# Substitutions in a minibinder against a Bacillales sporulation protein

The target is a sporulation protein from Bacillales.

Target sequence: MDKTLGYLREILSNYNDGHNEGRQIYHKLSEGNFTSEGDFVRHLNQKEINFLNKILPNEINYAKEEQDEKRAHELNEVFELLY

Starting binder sequence: STPEEEAEERRRREKGRAGFEISMAIQSAKSDDELRRRLDAIFAEQREAGAADPELARQFPVGLDNLLNAFDTPFPEVVERFKARVAELANQ

The predicted pose of the binder on its target:
């Protein structure tokens, strides 16, 4: 699995309860053979894109507050492809 | 890397940075005045950056509806005004 997508899958594990899009994206990452984050984003539907746009800024900010610069950077790489 | 590649990388990074700040503003602002002020500041930055690089101004509204539609906000008029200002900037 692409390193960037590994970080994304990890944070999605926190959205399994009450979040259909979180579970859907998690399974897509786990079952898919995506070679890059760009490849992954091209397979998202609009509801999945909306969900990621909603959660990623907060997850990036949280990583920055914990001084986890690698996580913040990798999550931001995904966010920049969505917008 | 070529100058064209460097320019495109710079634009992508700046657009992403602005998008992150927009998202944080919408989610964290506690009043319409606070949200308006923070979005006005982001707009002013994009106007200045777009003056130096008109392609950045043209690219900025692309995908902005998708980003903004991801959030429920108690101040939708402030967000709609911001979108309108960004669209005007892109047409100049």
């Amino acid at each position: 699995m692409d390193k960037t997508l590994g970080y994304l899958r990890e944070i999605l594990s926190n959205y399994n309860d009450g979040h259909n899009e979180g579970r859907q994206i998690y399974h897509k990452l786990s079952e898919g053979n995506f070679t890059s984050e760009g490849d992954f984003v091209r397979h998202l539907n609009q509801k999945e894109i909306n969900f990621l746009n909603k959660i990623l800024p907060n997850e990036i900010n949280y990583a920055k507050e914990e001084q986890d610069e690698k996580r913040a950077h990798e999550l931001n790489e995904v966010f920049e492809l969505l917008y | 890397s070529t100058p064209e590649e460097e320019a495109e990388e710079r634009r992508r990074r700046e657009k992403g940075r602005a998008g992150f700040e927009i998202s944080m503003a919408i989610q964290s602002a506690k009043s319409d005045d606070e949200l308006r002020r923070r979005l006005d500041a982001i707009f002013a930055e994009q106007r200045e950056a777009g003056a130096a690089d008109p392609e950045l101004a043209r690219q900025f509204p692309v995908g902005l509806d998708n980003l903004l539609n991801a959030f429920d906000t108690p101040f939708p008029e402030v967000v709609e005004r911001f979108k309108a200002r960004v669209a005007e900037l892109a047409n100049q």

All structures and binding effects described here are computed predictions, and none has been measured.

## Step 1: F20H

F20H replaces a phenylalanine in binder helix 1 that packs against target P57, I60 and N61. Predicted binding is weaker, so the starting design remains the baseline. H20 retains only the contact with target P57. The smaller, more polar histidine ring probably covers this largely nonpolar patch less well.

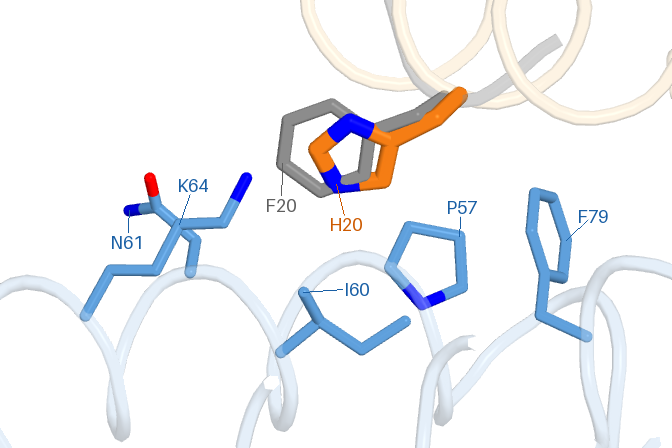
F20H is shown with the old side chain in gray, the new one in orange, and target residues including P57, I60 and N61 in blue. These views use one predicted model apiece and draw its polar contacts as dashes; the text follows the consensus of the predictions, so the two can differ.

## Step 2: M24L

Binder M24, one turn further along helix 1, rests on target P57 and N61. The M24L variant ranks worse than the baseline and is dropped. L24 only grazes target P57, N58 and N61. Elsewhere, binder F20 gains target F79, while binder A70 loses its packing on target N53 and K54. Leucine may lack the reach and flexibility that let methionine settle against this surface.

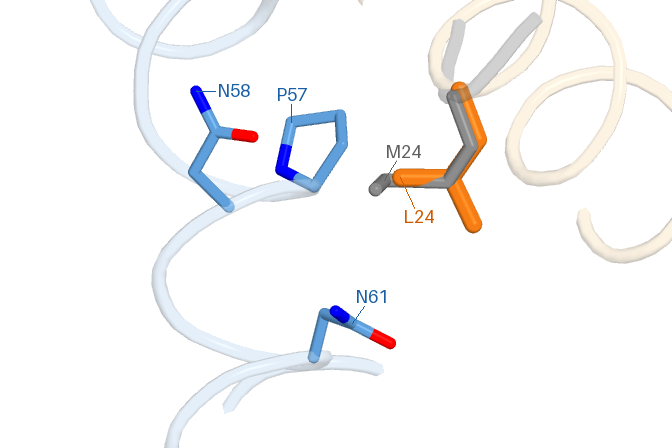
M24L is shown beside target P57, N58 and N61.

## Step 3: A70S

A70S adds a hydroxyl to a residue in binder helix 4 that lies against target N50, N53 and K54. The substitution is computed to be favorable and enters the baseline.

S70 hydrogen-bonds to target N50 and N53 while still packing against N50. Contacts also appear between binder F20 and target F79 and between binder F71 and target N53, and binder Q27 gains a hydrogen bond to the backbone of target K54. Serine probably suits the site because it gives the asparagine amides a polar partner while adding little bulk.

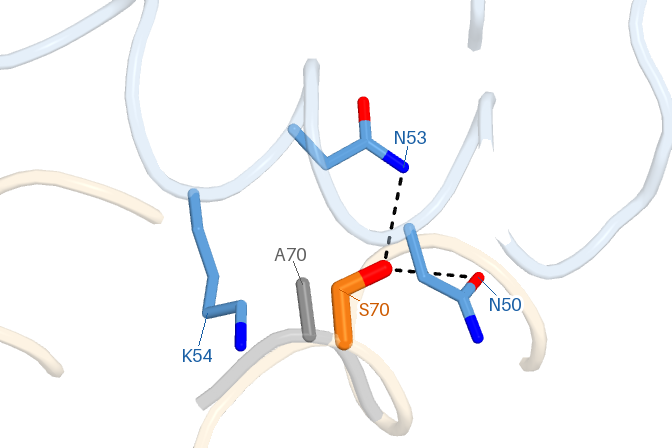
A70S is shown with target N50, N53 and K54.

## Step 4: F20I

In the baseline, binder F20 touches target P57, I60 and F79, and F20I exchanges its ring for a branched aliphatic group. Predicted affinity increases, and the baseline now carries both A70S and F20I.

I20 keeps the same partners. Binder R12 gains packing on target E80, binder M24 reaches target N58, and binder N66 hydrogen-bonds to target Q46. Binder Q27 loses its hydrogen bond to target N58, and binder F60 its packing on target Y83. The more compact isoleucine may fill the nonpolar patch while letting neighboring residues seat better.

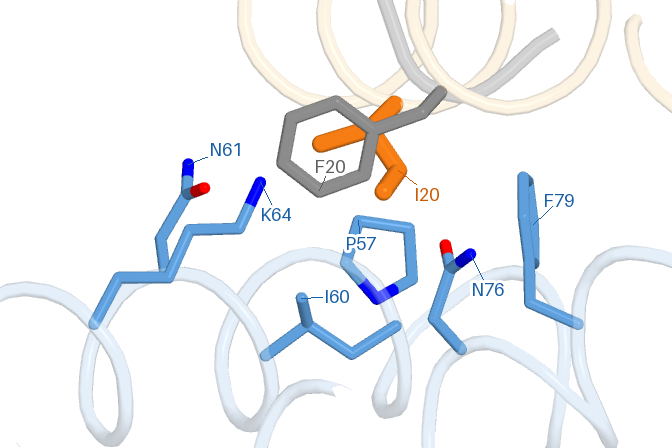
F20I is shown among target residues including P57, I60 and F79.

## Step 5: G16V, M24S, F60Y and L67Y

In binder helix 1, G16V alters a glycine that skims target F79 and E80, and M24S shortens the methionine on target P57 and N58. F60Y changes a helix 3 residue whose backbone hydrogen-bonds to target Y83, and L67Y enlarges a helix 4 leucine set against target N53, F79 and Y83.

This variant is a far poorer predicted binder and is discarded. Its position on the target cannot be modelled reliably. Crowding at binder position 67 and lost packing at 24 are plausible causes, but their effects cannot be separated from the other changes.

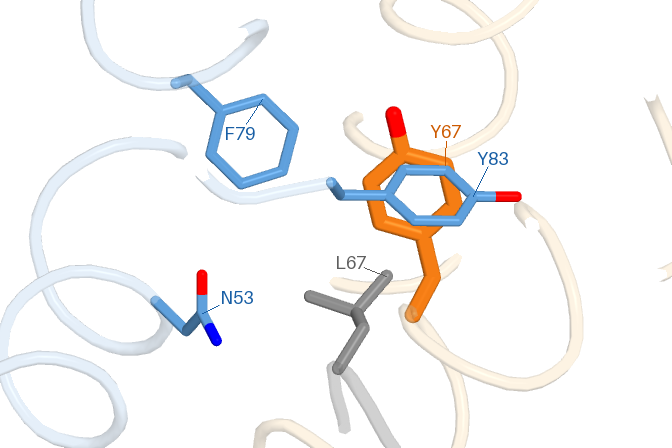
L67Y is overlaid on the baseline pose beside target N53, F79 and Y83.

## Step 6: L64W

L64W enlarges a leucine in binder helix 4 that contacts target Y83. Predicted affinity decreases sharply, and leucine is kept. W64 still touches target Y83, but binder K15 and F60 lose their hydrogen bonds to that residue. New contacts link the binder G16 backbone to target Y83, and binder N66 to target I49 and the L82 backbone. The bulky indole appears to disturb the arrangement around the tyrosine at a cost these gains do not offset.

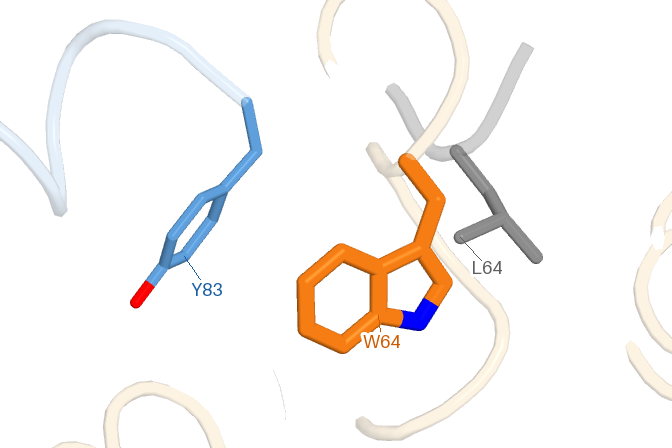
L64W is shown next to target Y83.

## Step 7: R12S, G63N, N66F and L67V

R12S removes the binder helix 1 arginine that forms a salt bridge with target E80, and G63N enlarges a loop glycine close to target Y83. In helix 4, N66F replaces the hydrogen-bond partner of target Q46, and L67V trims the leucine on target N53, F79 and Y83.

The combination ranks far worse and is not retained. No dependable binding geometry emerges. The simultaneous loss of charge pairing and nonpolar packing could contribute.

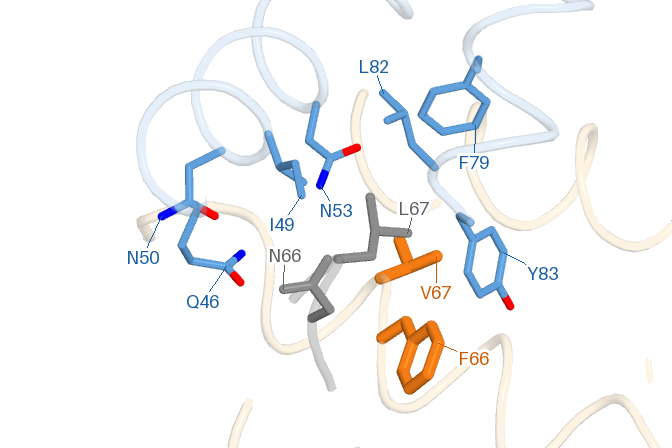
N66F and L67V are superimposed on the baseline pose near target Q46, N53, F79 and Y83.

## Step 8: R13A, S23E, F60M and G63V

R13A and S23E alter binder helix 1, where R13 brushes target E80 and S23 lies on target P57. F60M and G63V change residues near target Y83, which binder F60 engages through its backbone and G63 only grazes.

Predicted binding is much weaker, leaving the baseline unchanged. The complex is too uncertain to assign contacts. A charge beside the target proline or a branched residue in the binder loop may be poorly tolerated, though neither is tested alone.

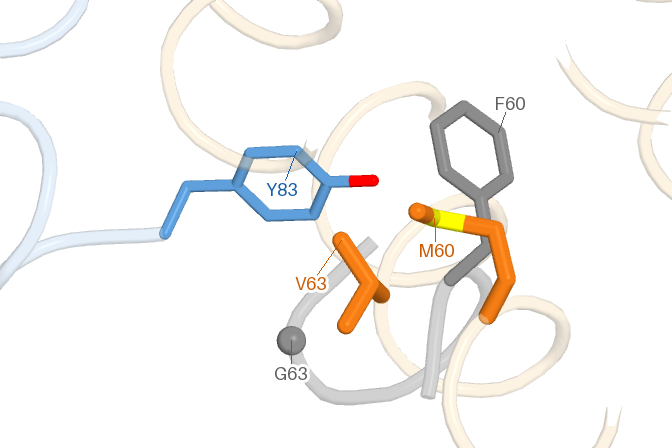
G63V and F60M are laid over the baseline pose near target Y83.

## Step 9: M24D

M24D places a short, acidic side chain where binder M24 packs against target P57 and N58. The change is computed to be strongly unfavorable, and methionine stays. D24 hydrogen-bonds to target N61, and the binder K15 backbone to target Y83. However, binder Q27 and F60 lose their hydrogen bonds to target K54 and Y83, respectively, and binder F71 leaves target N53. Together with M24L, this suggests that the site favors a long, flexible, nonpolar group.

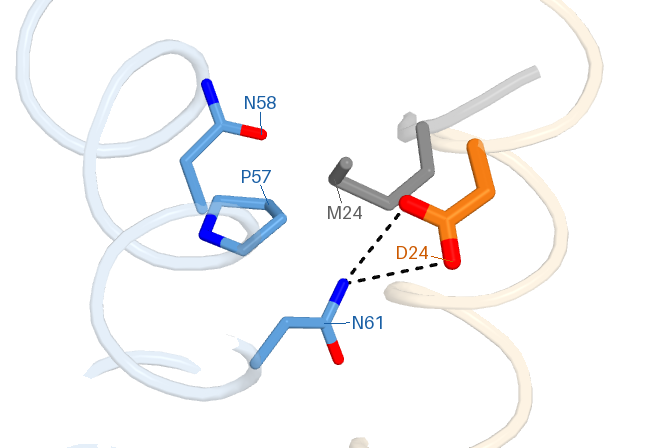
M24D is shown with target P57, N58 and N61.

## Step 10: F60N

F60N puts a small amide on the binder helix 3 residue whose backbone hydrogen-bonds to target Y83. The variant ranks far below the baseline and is set aside. No trustworthy pose is obtained. Since asparagine offers the same backbone groups, the phenyl ring may matter for holding this part of the binder in position.

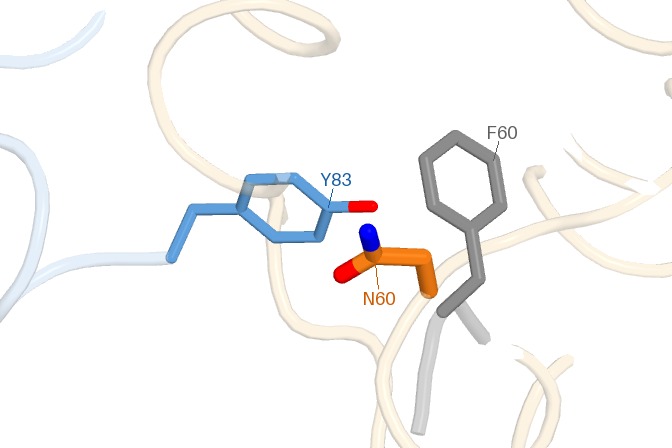
F60N is overlaid on the baseline pose beside target Y83.

## Step 11: Q27F

Binder Q27, in helix 1, hydrogen-bonds to the backbone of target K54. With Q27F, predicted affinity decreases greatly, so glutamine remains. F27 lies against target N58, and binder F71 loses contact with target N53. A phenyl ring cannot supply the amide's hydrogen bond, which probably helps secure this end of the helix.

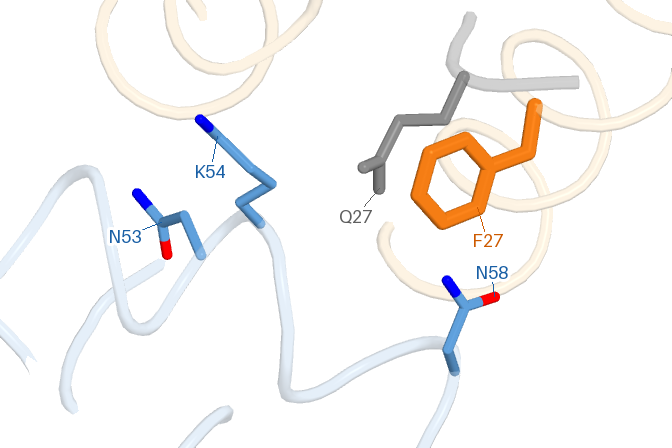
Q27F is shown beside target N53, K54 and N58.

## Step 12: R12K, K15L, G19I and F71E

In binder helix 1, R12K changes the salt-bridge partner of target E80, K15L replaces a lysine that packs against target Y83 and hydrogen-bonds to its backbone, and G19I enlarges a glycine skimming target F79 and Y83. F71E makes acidic a loop residue that rests on target N53 and K54.

The result is a much poorer predicted binder and is rejected. Its placement is unresolved, so lost contacts at binder positions 15 and 71 and crowding at 19 are only possible explanations.

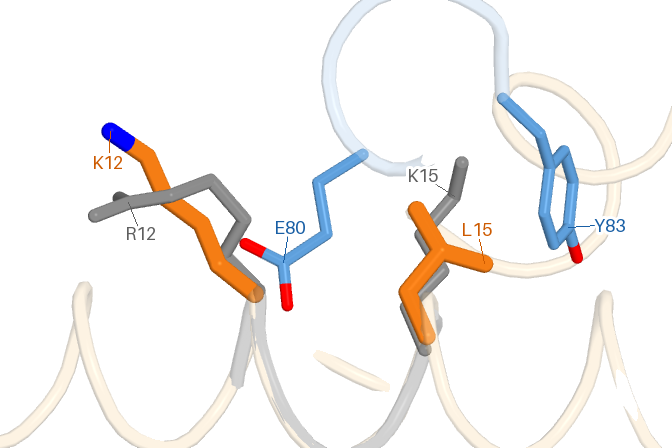
R12K and K15L are superimposed on the baseline pose with target E80 and Y83.

## Step 13: R12E, V62A, N69D and S70M

R12E reverses the binder charge facing target E80, and V62A shortens a loop residue in marginal contact with target Y83. In helix 4, N69D alters a residue with no persistent partner, while S70M removes the hydroxyl bonded to target N50 and N53.

Together they are computed to be highly unfavorable, and the baseline stands. The variant has no well-defined binding mode. Repulsion from target E80 and excess bulk at binder position 70 may both contribute.

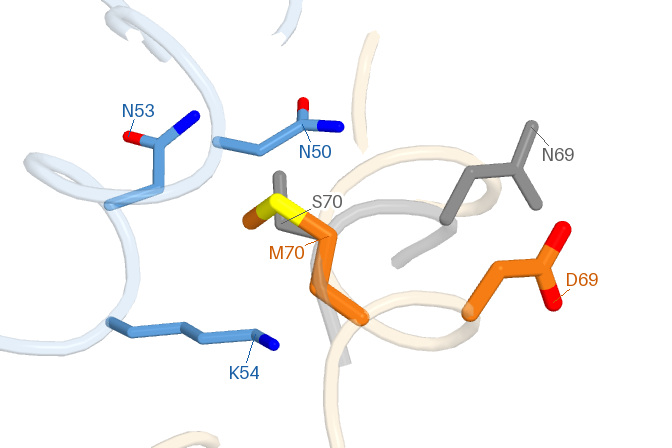
S70M and N69D are shown with target N50, N53 and K54.

## Step 14: F60Y

F60Y, now made alone, adds a hydroxyl to the ring of binder F60, whose backbone bonds to target Y83. Predicted binding is far weaker, and phenylalanine is retained. Y60 preserves that hydrogen bond, and the only contact lost is the packing of binder R12 on target E80. These contacts do not explain so large an effect.

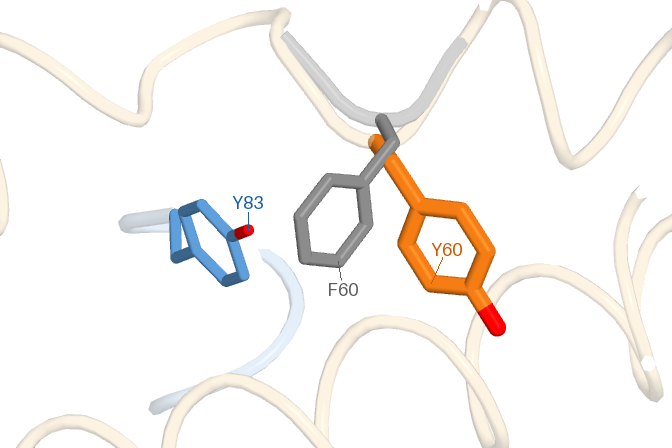
F60Y is shown next to target Y83.

## Step 15: K15L, G16I, F60Y and L64K

K15L, F60Y and L64K all change binder residues that engage target Y83, while G16I adds bulk at a glycine close to target F79 and E80. The variant ranks much worse and is not carried forward. It cannot be placed on the target with confidence. F60Y alone is strongly unfavorable in the predictions, so this step says little about the other substitutions.

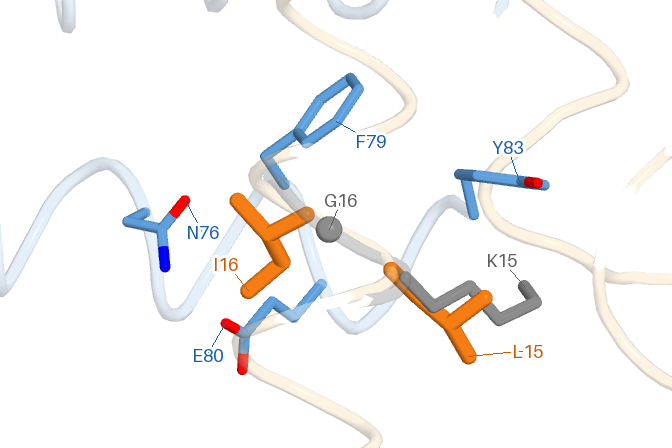
G16I and K15L are laid over the baseline pose near target N76, F79, E80 and Y83.

## Step 16: I20L

I20L moves the branch point of the binder side chain that sits on target P57, I60 and F79. A large decrease in predicted affinity follows, and isoleucine stays. L20 touches the same residues, so the contacts leave the difference unexplained. With isoleucine also preferred over phenylalanine, exact shape seems to matter here in addition to nonpolar character.

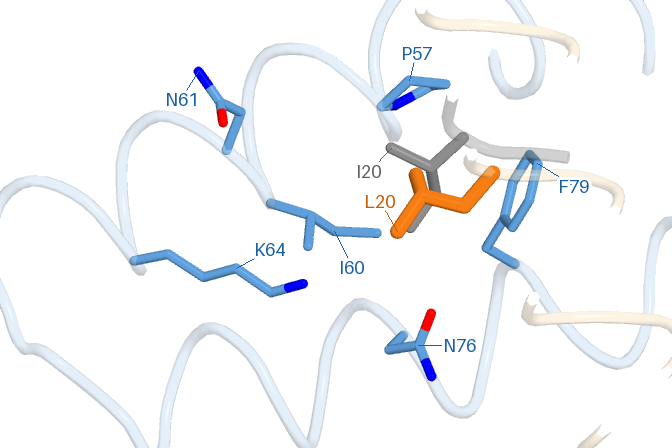
I20L is shown among target residues including P57, I60 and F79.

## Step 17: Q27P

Q27P introduces proline into binder helix 1 in place of the glutamine bonded to the target K54 backbone. The variant is a far poorer predicted binder and is dropped. P27 makes no lasting target contact, and binder F71 again loses target N53. As with Q27F, the missing hydrogen bond is a likely cause, and proline may also distort the helix.

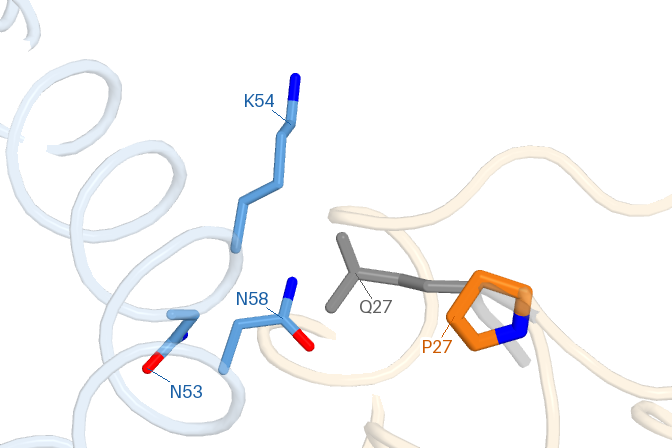
Q27P is shown with target N53, K54 and N58.

## Step 18: Q27E, V62I, S70T and F71V

Q27E charges the binder residue bonded to the target K54 backbone, and V62I enlarges a loop residue that grazes target Y83. S70T adds a methyl beside the hydroxyl serving target N50 and N53, and F71V removes the ring lying on target N53 and K54.

Predicted binding is much weaker, and the baseline is kept. No reliable complex is modelled. Charged glutamate cannot donate a hydrogen bond as glutamine does, although any of these substitutions could be responsible.

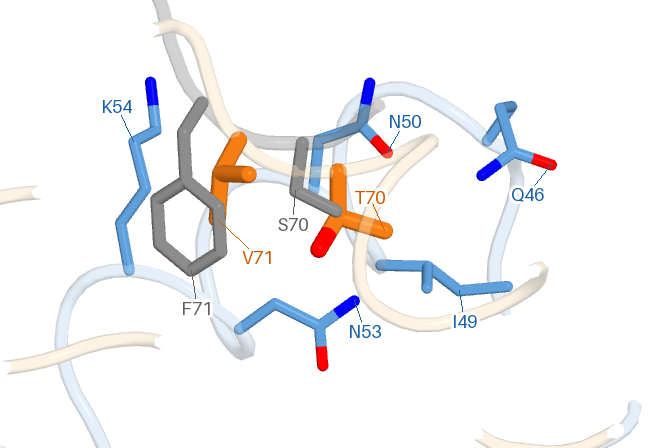
S70T and F71V are overlaid on the baseline pose near target N50, N53 and K54.

## Step 19: D33E, N66Q, N69A and K83R

N66Q lengthens the binder helix 4 residue that hydrogen-bonds to target Q46. D33E in helix 2, N69A in helix 4 and K83R in helix 5 change binder residues without stable target contacts.

The variant ranks better and becomes the baseline. Q66 packs against target I49 instead of bonding to Q46, and A69 lightly touches target N50. Binder E33 and R83 still have no steady partner on the target. The new helix 4 packing may help, as may the greater helix propensity of glutamine and alanine over asparagine, but no single substitution can be credited.

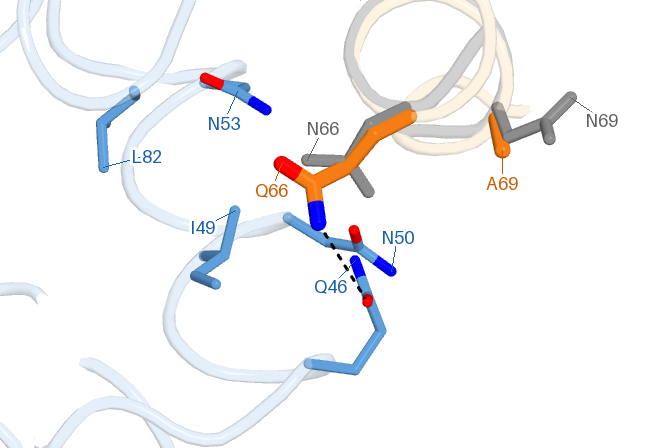
N66Q and N69A are shown with target residues including Q46, I49 and N50.

## The resulting design and what the target favors

The best design is that of step 19, which carries F20I, D33E, N66Q, N69A, A70S and K83R. It ranks far better than the start, and its interface is predicted with confidence.

Final binder sequence: STPEEEAEERRRREKGRAGIEISMAIQSAKSDEELRRRLDAIFAEQREAGAADPELARQFPVGLDQLLASFDTPFPEVVERFRARVAELANQ

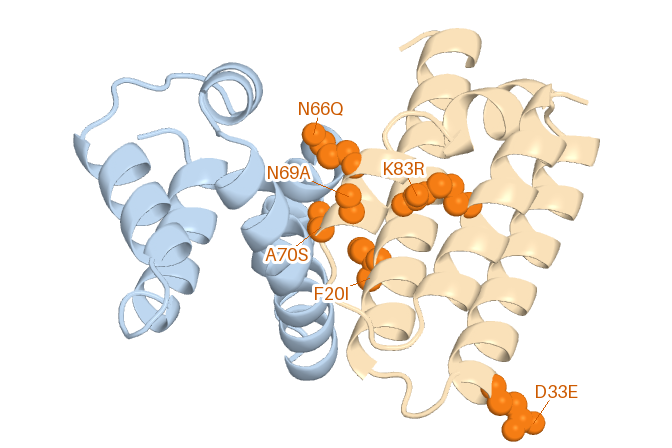
The final complex shows the target in pale blue and the binder in pale orange, with side chains that differ from the start as orange spheres.

The predictions favor a closely fitted nonpolar center, with binder I20 on target P57, I60 and F79, a flexible M24 on target P57 and N58, and L64 and L67 against target Y83. Around it, they favor a small hydroxyl at binder position 70 for target N50 and N53, and a glutamine at 27 for the target K54 backbone. Phenylalanine is preferred at binder position 60, even though its contact is through the backbone. Binder R12 pairs with target E80, and binder K15, S23, Q66 and F71 add packing, but these positions, like 67, are varied only in combinations, so their individual needs are less certain.

The predictions disfavor histidine at binder position 20, aspartate at 24, tryptophan at 64 and loss of the hydrogen-bond donor at 27. Chemical similarity is no safeguard, since I20L, M24L and F60Y all weaken predicted binding.